Mutating a minibinder against an Alcanivorax stress tolerance protein

The starting design is a helical, 73-residue minibinder that rests its third helix against strands and loops of a NirD/YgiW/YdeI family stress tolerance protein from Alcanivorax. All structures and binding effects here are model predictions, not experimental findings.

Target: MKTLMAAALLILAASASADSDMLHSSADISAHTAAGTPVQLKGEILQSLGNDRYLLRDREGRIEIQLPGKLTAGQTLDPGTRLTISGEVEQTSTHPRVDAHKLHSLKSAINPASSTISY

Starting binder: MSLEELLEEVANAESEEEAAQALERFYQRLSRFKNPRRFFNLYLMAIQVARTKDPEKKREVMEEAYREIEAAQ

Co-folded model of the target and the binder:
């Protein structure tokens, strides 16, 4: 079902076969975004906040993420690290964050050419 | 007090407690704004300012925040 869309010429990607409710930008996440809403973000680590939390910057702005160490094979992410994650929105008392469930790619600032991760 | 002045209080805080209080004041002023897209971006910039020790980097984040505040008007 999913592959038929590519064969249908670039036109009807709006078909329901895609997970079209997934957010793709920090700008789509607000205080009104339901907890559990799926999201995928691509961006750069700006700073560790401790406890597996980070500030991430994508093209639209900043968002806090929770990125469990099991997803990074225990790596500490340095500022400048670029990554793509997916997970779900969580609402904290002061701001939304994204609780990551998958790490799709990671490129370390120290050695970015050698740090690509396939999942 | 302006958002810029409150952000300067965050930047100039001399302890974690002072920084937390300054961040709370900044957050409360932001929550009065009607533009929710910019609200959290500015708040996270203020958190970054509070946690950045390098004066040059701290100033760079503050200047980014000033531009965002100006654009919101």
């Amino acid at each position: 079902m999913k592959t038929l869309m590519a064969a249908a010429l670039l036109i009807l990607a709006a078909s329901a076969s895609a997970d079209s409710d997934m957010l793709h930008s920090s700008a789509d996440i607000s205080a009104h975004t339901a907890a559990g809403t799926p999201v995928q973000l691509k961006g750069e680590i700006l700073q560790s906040l401790g406890n597996d939390r980070y500030l991430l910057r994508d093209r639209e702005g900043r968002i806090e993420i929770q990125l469990p160490g099991k997803l990074t094979a225990g790596q500490t992410l340095d500022p400048g690290t670029r990554l793509t994650i997916s997970g779900e929105v969580e609402q904290t008392s002061t701001h939304p964050r994204v609780d990551a469930h998958k790490l799709h790619s990671l490129k370390s600032a120290i050695n970015p050419a050698s740090s690509t991760i396939s999942y | 007090m302006s958002l810029e002045e409150l952000l300067e209080e965050v930047a100039n805080a001399e302890s974690e407690e002072e920084a937390a209080q300054a961040l709370e004041r900044f957050y409360q002023r932001l929550s009065r704004f009607k533009n929710p897209r910019r609200f959290f971006n500015l708040y996270l910039m203020a958190i970054q300012v509070a946690r950045t020790k390098d004066p040059e980097k701290k100033r760079e984040v503050m200047e980014e925040a000033y531009r965002e505040i100006e654009a919101a008007q």

On helix 3, binder Phe40 lies against target Ser30, Ala31, His95 and Pro96, and binder Leu44 against target Leu55, Arg62 and Ile63. Target Arg62 also hydrogen-bonds to binder Asn41 and Gln48 and, along with target Arg57, forms salt bridges to binder Glu64 on helix 4. Every mutation is in the binder, and each design is compared with the baseline, the best design so far.

1. F40Y, R51K and E64D make binding less likely, by the model. No reliable pose emerges. Tyrosine adds a hydroxyl to the ring at 40, lysine keeps the charge at 51, and aspartate shortens the acid that reached target Arg57 and Arg62. Any of them could be responsible.

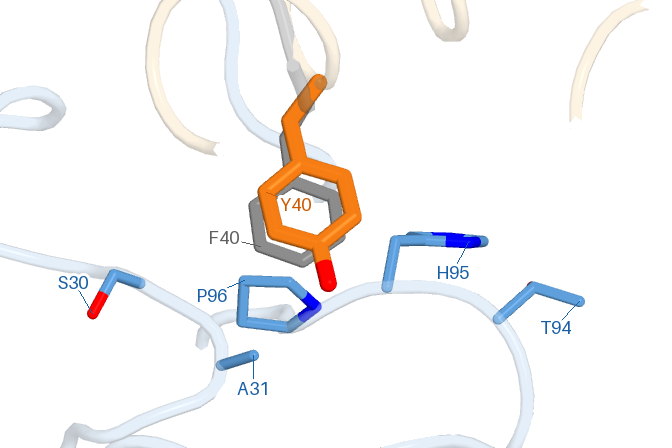
F40Y near target Ser30, Ala31, His95 and Pro96, with the old side chain gray, the new one orange and target residues blue. Here and below, any dashes link polar atoms that lie close in one sampled model; the discussion ignores those that don't recur across predictions.

2. R37P, I47A, Q48E and R51V are strongly disfavored by the calculation. The binder's placement becomes uncertain. In the baseline, loop residue Arg37 touches target Ala27, Gln48 hydrogen-bonds to target Arg62, and Arg51 to target Gln47 and Leu49. Glutamate might seem a good partner for arginine, but it does not rescue this combination.

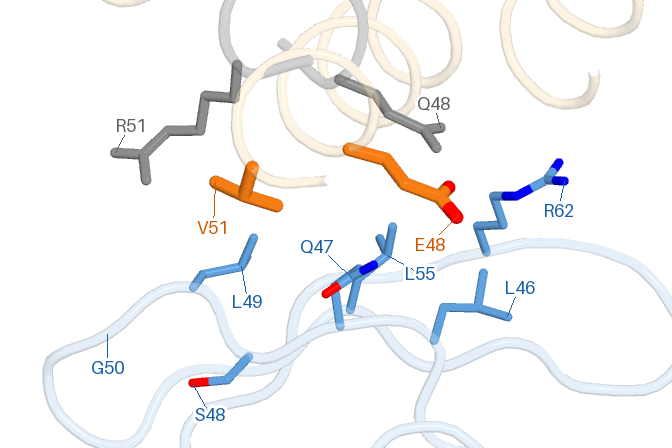
Q48E and R51V near target Gln47, Leu49, Leu55 and Arg62.

3. With Y43F and E64T, the model finds binding much less likely. It settles on no dependable pose. Phenylalanine keeps the ring that lay against target Thr94, whereas threonine cannot form the salt bridges of binder Glu64, making the lost charge the likelier cause.

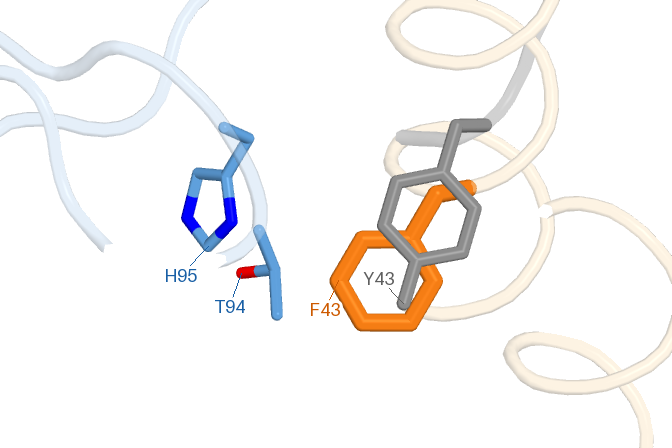
Y43F beside target Thr94 and His95.

4. The calculation heavily disfavors R37F, F40V and Q48N. Without a trustworthy pose, the reasons are conjecture: valine covers less surface than the ring beside target Pro96, asparagine may fall short of target Arg62, and the binder's loop loses a charge.

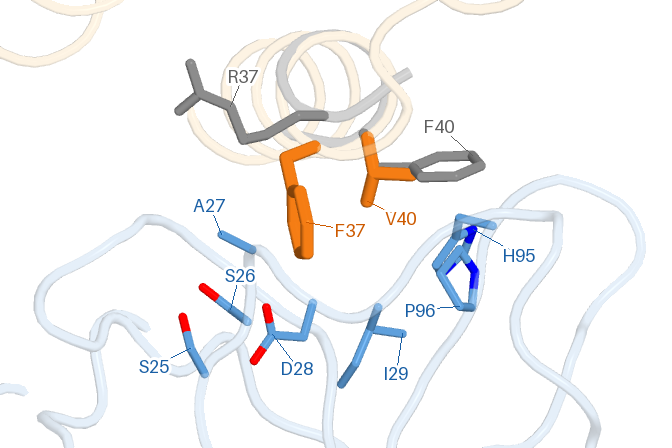
F40V and R37F laid onto the baseline pose, near target Ala27, Asp28, His95 and Pro96.

5. F40Y and R51K leave the modelled likelihood of binding about the same. Binder Tyr40 keeps the ring's contacts and adds a hydrogen bond to the backbone of target Ala31, while binder Lys51 only grazes target Gln47 and Leu49. Design 1 differs only by E64D, so shortening that acid accounts for its setback, presumably through poorer reach to the target arginines.

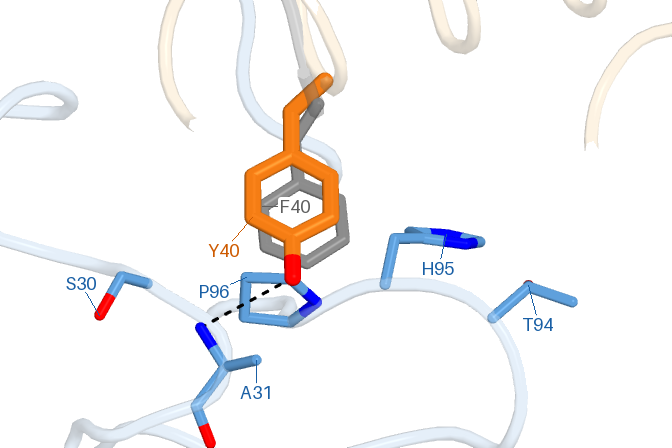
F40Y beside target Ser30, Ala31, His95 and Pro96.

6. E17R and M45A make binding much more likely, by the model. Position 17, on helix 2, has no lasting target contact either way. Binder Ala45 still touches target Arg62, whose side chain gains a hydrogen bond from binder Asn41 and a salt bridge from binder Glu68. Removing methionine's bulk may let these partners close in, though E17R could contribute. Both mutations enter the baseline.

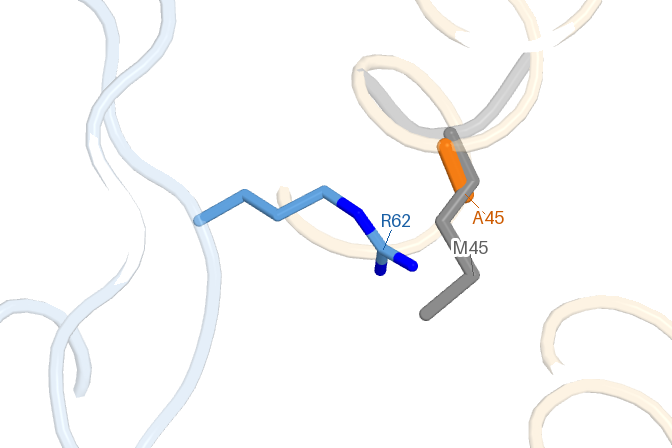
M45A next to target Arg62.

7. L44Q, A45V and E64A are sharply disfavored by the calculation. The complex has no convincing pose. Glutamine puts a polar group where leucine met target Leu55 and Ile63, valine adds bulk beside target Arg62, and alanine removes the salt-bridging acid. Each is a plausible liability.

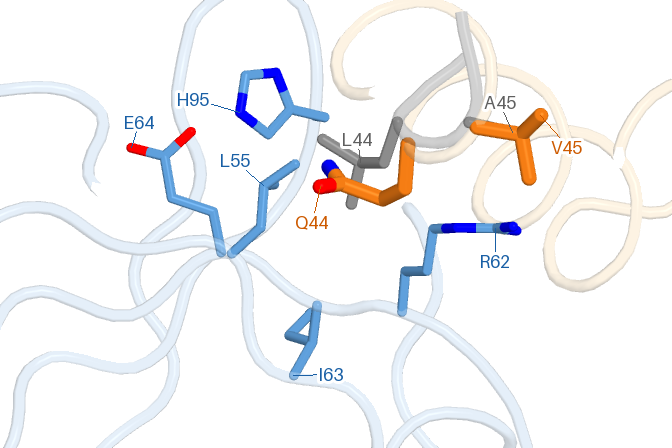
L44Q and A45V laid onto the baseline pose, near target Leu55, Arg62 and Ile63.

8. L44F with Q48D is far less likely to bind, by the model. No pose is reliable. Position 44 stays hydrophobic but grows, while aspartate replaces the longer, neutral glutamine that touched target Leu46 and Leu55 and hydrogen-bonded to target Arg62. This pair cannot separate the two effects.

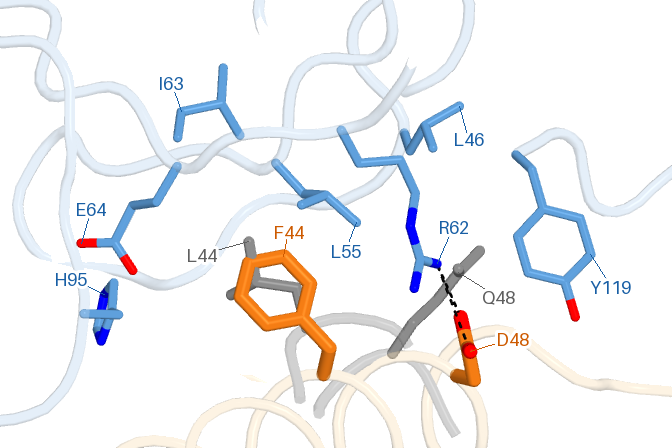
L44F and Q48D near target Leu46, Leu55, Arg62 and Ile63.

9. The calculation favors E14G, R51N and Y66L. Positions 14 (loop) and 66 (helix 4) stay clear of the target. Binder Asn51 gives up arginine's contacts with target Leu49 but hydrogen-bonds to target Gln47, which binder Gln48 now engages too; binder Glu64 loses its bridge to target Arg62. Removing a positive charge near target Arg53 may help, though no mutation is isolated. All three are carried forward.

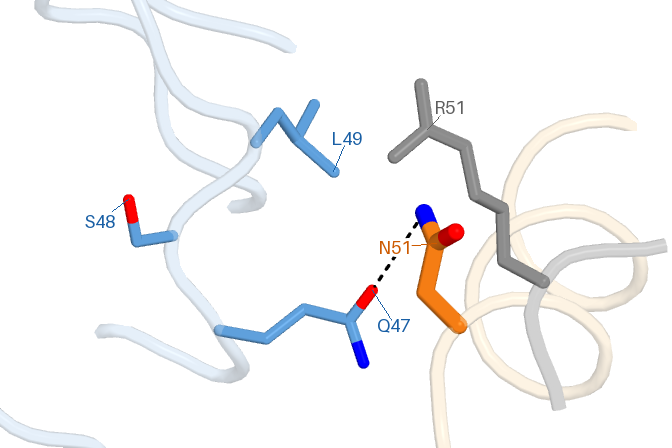
R51N beside target Gln47, Ser48 and Leu49.

10. For Y43D, L44Y, N51Y and E68K, the model rates binding much less likely. It cannot place the binder with confidence. Lysine at 68 would face target Arg62 with a like charge, aspartate removes the ring touching target His95, and the tyrosines bring bulk and hydroxyls to positions 44 and 51.

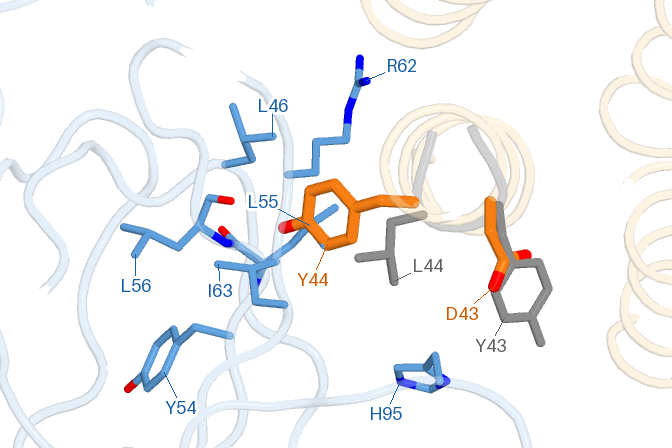
L44Y and Y43D laid onto the baseline pose, near target Leu55, Arg62, Ile63 and His95.

11. F40Q and A46G are disfavored by the calculation. Binder Gln40 touches only target Pro96, losing Ser30, Ala31 and His95, which suggests that this patch prefers a broad ring. Position 46 makes no steady contact, but glycine may loosen helix 3.

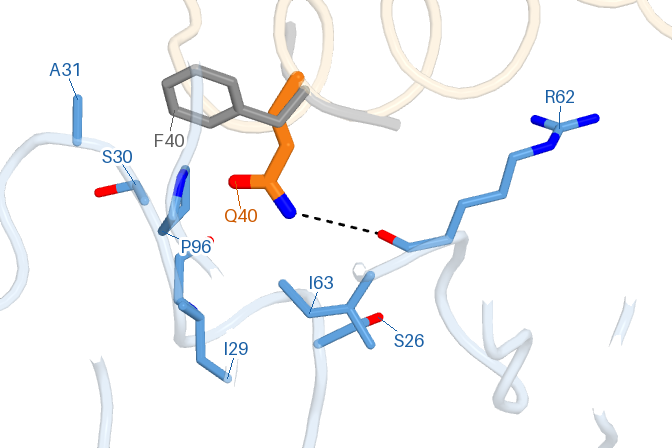
F40Q near target Ser30, Ala31 and Pro96.

12. Binding is much less likely, by the model, with E16R, F40Q and A45M. Position 16 stays off the target. Binder Gln40 hydrogen-bonds to the backbone of target Ile29 but again loses most of the ring's contacts. With methionine back at 45, binder Asn41 loses its bond to the side chain of target Arg62, consistent with crowding.

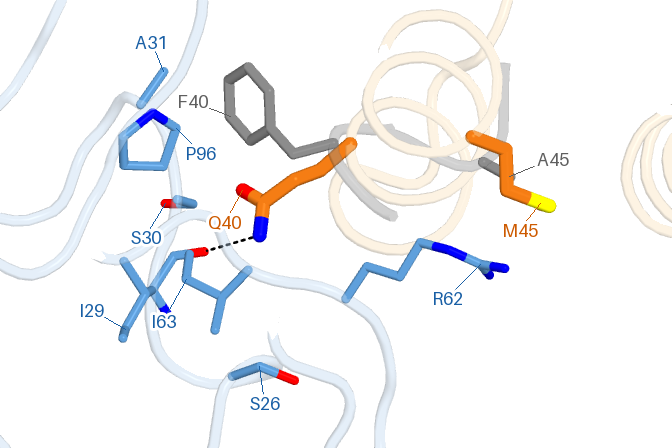
F40Q and A45M near target Ile29, Arg62 and Pro96.

13. Y43T, Q48I, N51S and E68W are strongly disfavored by the calculation. The pose is unresolved. Isoleucine and tryptophan cannot supply the hydrogen bond and salt bridge to target Arg62, while threonine and serine may be too short for target His95 and Gln47.

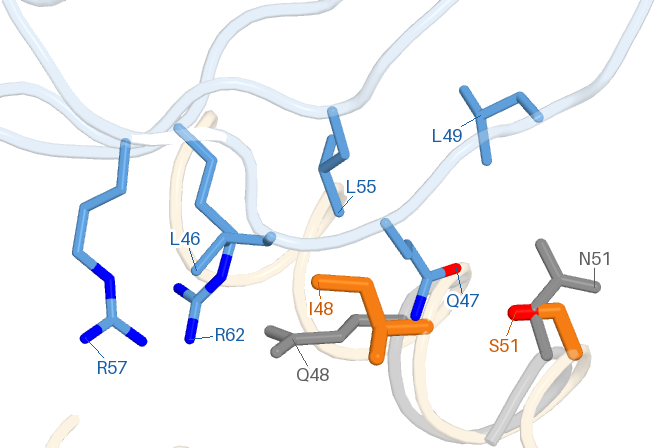
Q48I and N51S laid onto the baseline pose, near target Gln47, Leu55 and Arg62.

14. Y27N, S31Q, R38N and L44F together are more likely to bind, by the model. Binder Phe44 keeps leucine's contacts and extends to target Glu64 and His95. The other three new residues make no steady contact, so backbone hydrogen bonds to target Thr94 and Glu60 are lost, but binder Arg37 gains salt bridges to target Asp28 and Glu60. Since phenylalanine fits here, Q48D becomes the main suspect in design 8. The baseline takes all four mutations.

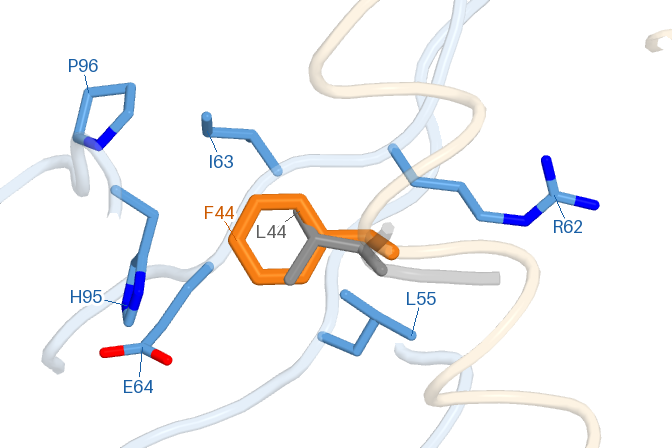
L44F among target Leu55, Arg62, Ile63, Glu64 and His95.

15. The calculation strongly disfavors R37H, F44L and T52E. Binder His37 hydrogen-bonds to the backbone of target Glu60 but forms neither of arginine's salt bridges. Leucine at 44 no longer reaches target Glu64 or His95, and glutamate at loop position 52 loses threonine's hydrogen bond to target Gln47. All three losses may count.

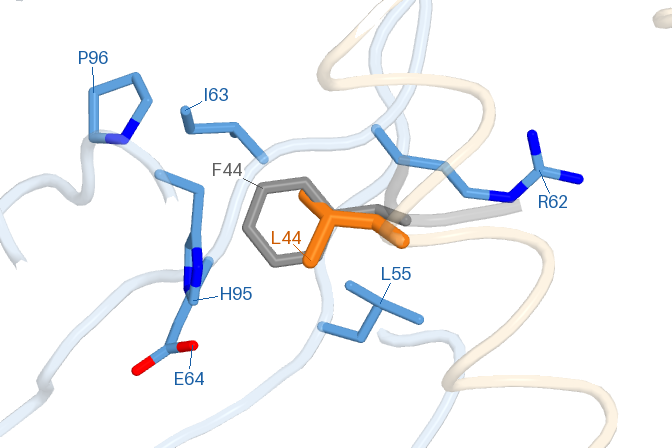
F44L near target Leu55, Ile63, Glu64 and His95.

16. N35P and F44L leave the design far less likely to bind, by the model. Leucine again loses target Glu64 and His95, and hydrogen bonds to target Gln47 from binder Thr52 and the backbone of binder Gln48 disappear. Position 35 has no steady contact, so the missing ring is the likelier cause, although proline could reshape that loop.

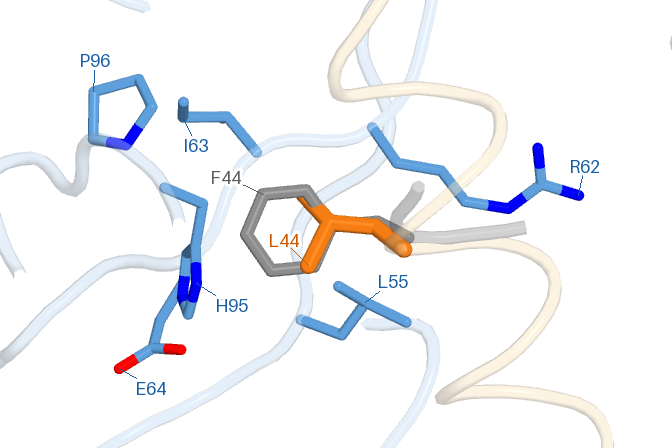
F44L beside target Leu55, Arg62, Ile63 and His95.

17. F40D, F44W, I47Q and Q48N are heavily disfavored by the calculation. No credible pose remains. Aspartate replaces the ring against target Pro96, tryptophan may overfill the patch at target Leu55 and Ile63, and asparagine shortens a partner of target Arg62. Binder Ile47 had only brushed the target.

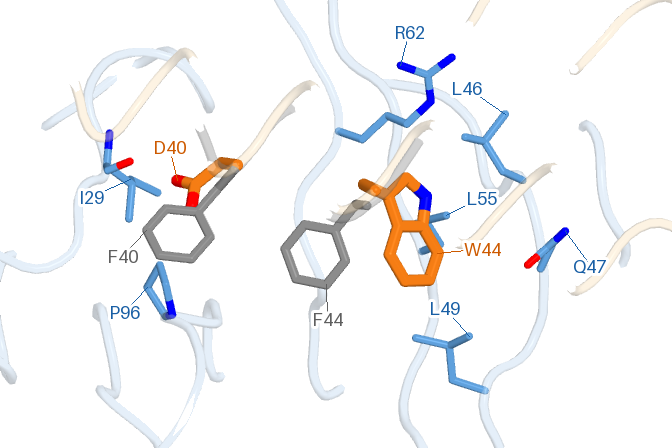
F44W and F40D laid onto the baseline pose, near target Leu55, Arg62 and Pro96.

Design 14 is the best overall, and by the model is far more likely to bind than the start. It carries E14G, E17R, Y27N, S31Q, R38N, L44F, M45A, R51N and Y66L, and its predicted interface is confident.

Final binder: MSLEELLEEVANAGSEREAAQALERFNQRLQRFKNPRNFFNLYFAAIQVANTKDPEKKREVMEEALREIEAAQ

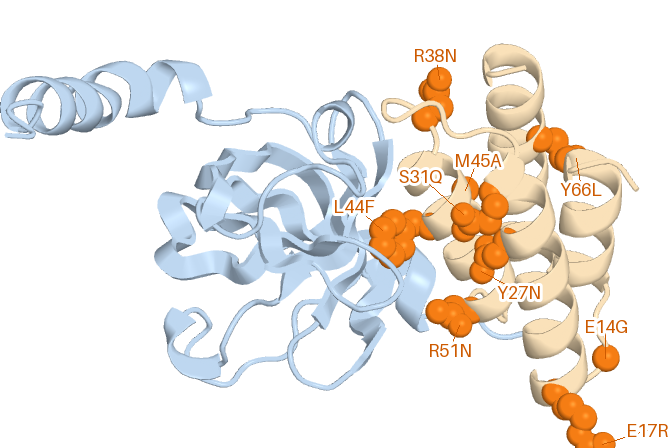
The final complex, with the target pale blue, the binder pale orange and side chains that differ from the start as orange spheres.

The predictions favor two aromatic anchors on binder helix 3: phenylalanine or tyrosine at 40, against target Ser30, Ala31, His95 and Pro96, and phenylalanine at 44, spanning target Leu55 to His95. Around target Arg62 they favor a small alanine at 45, hydrogen bonds from binder Asn41 and Gln48, and glutamates at 64 and 68, which also meet target Arg57. At the edges, binder Arg37 pairs with target Asp28 and Glu60, binder Tyr43 touches target His95, and the neutral, polar binder Asn51 and Thr52 engage target Gln47.

The calculations argue against shortening or neutralizing binder Glu64, replacing Gln48, losing either anchor ring, or putting bulk at 45. Most of these warnings come from combined mutations, so each is tentative on its own.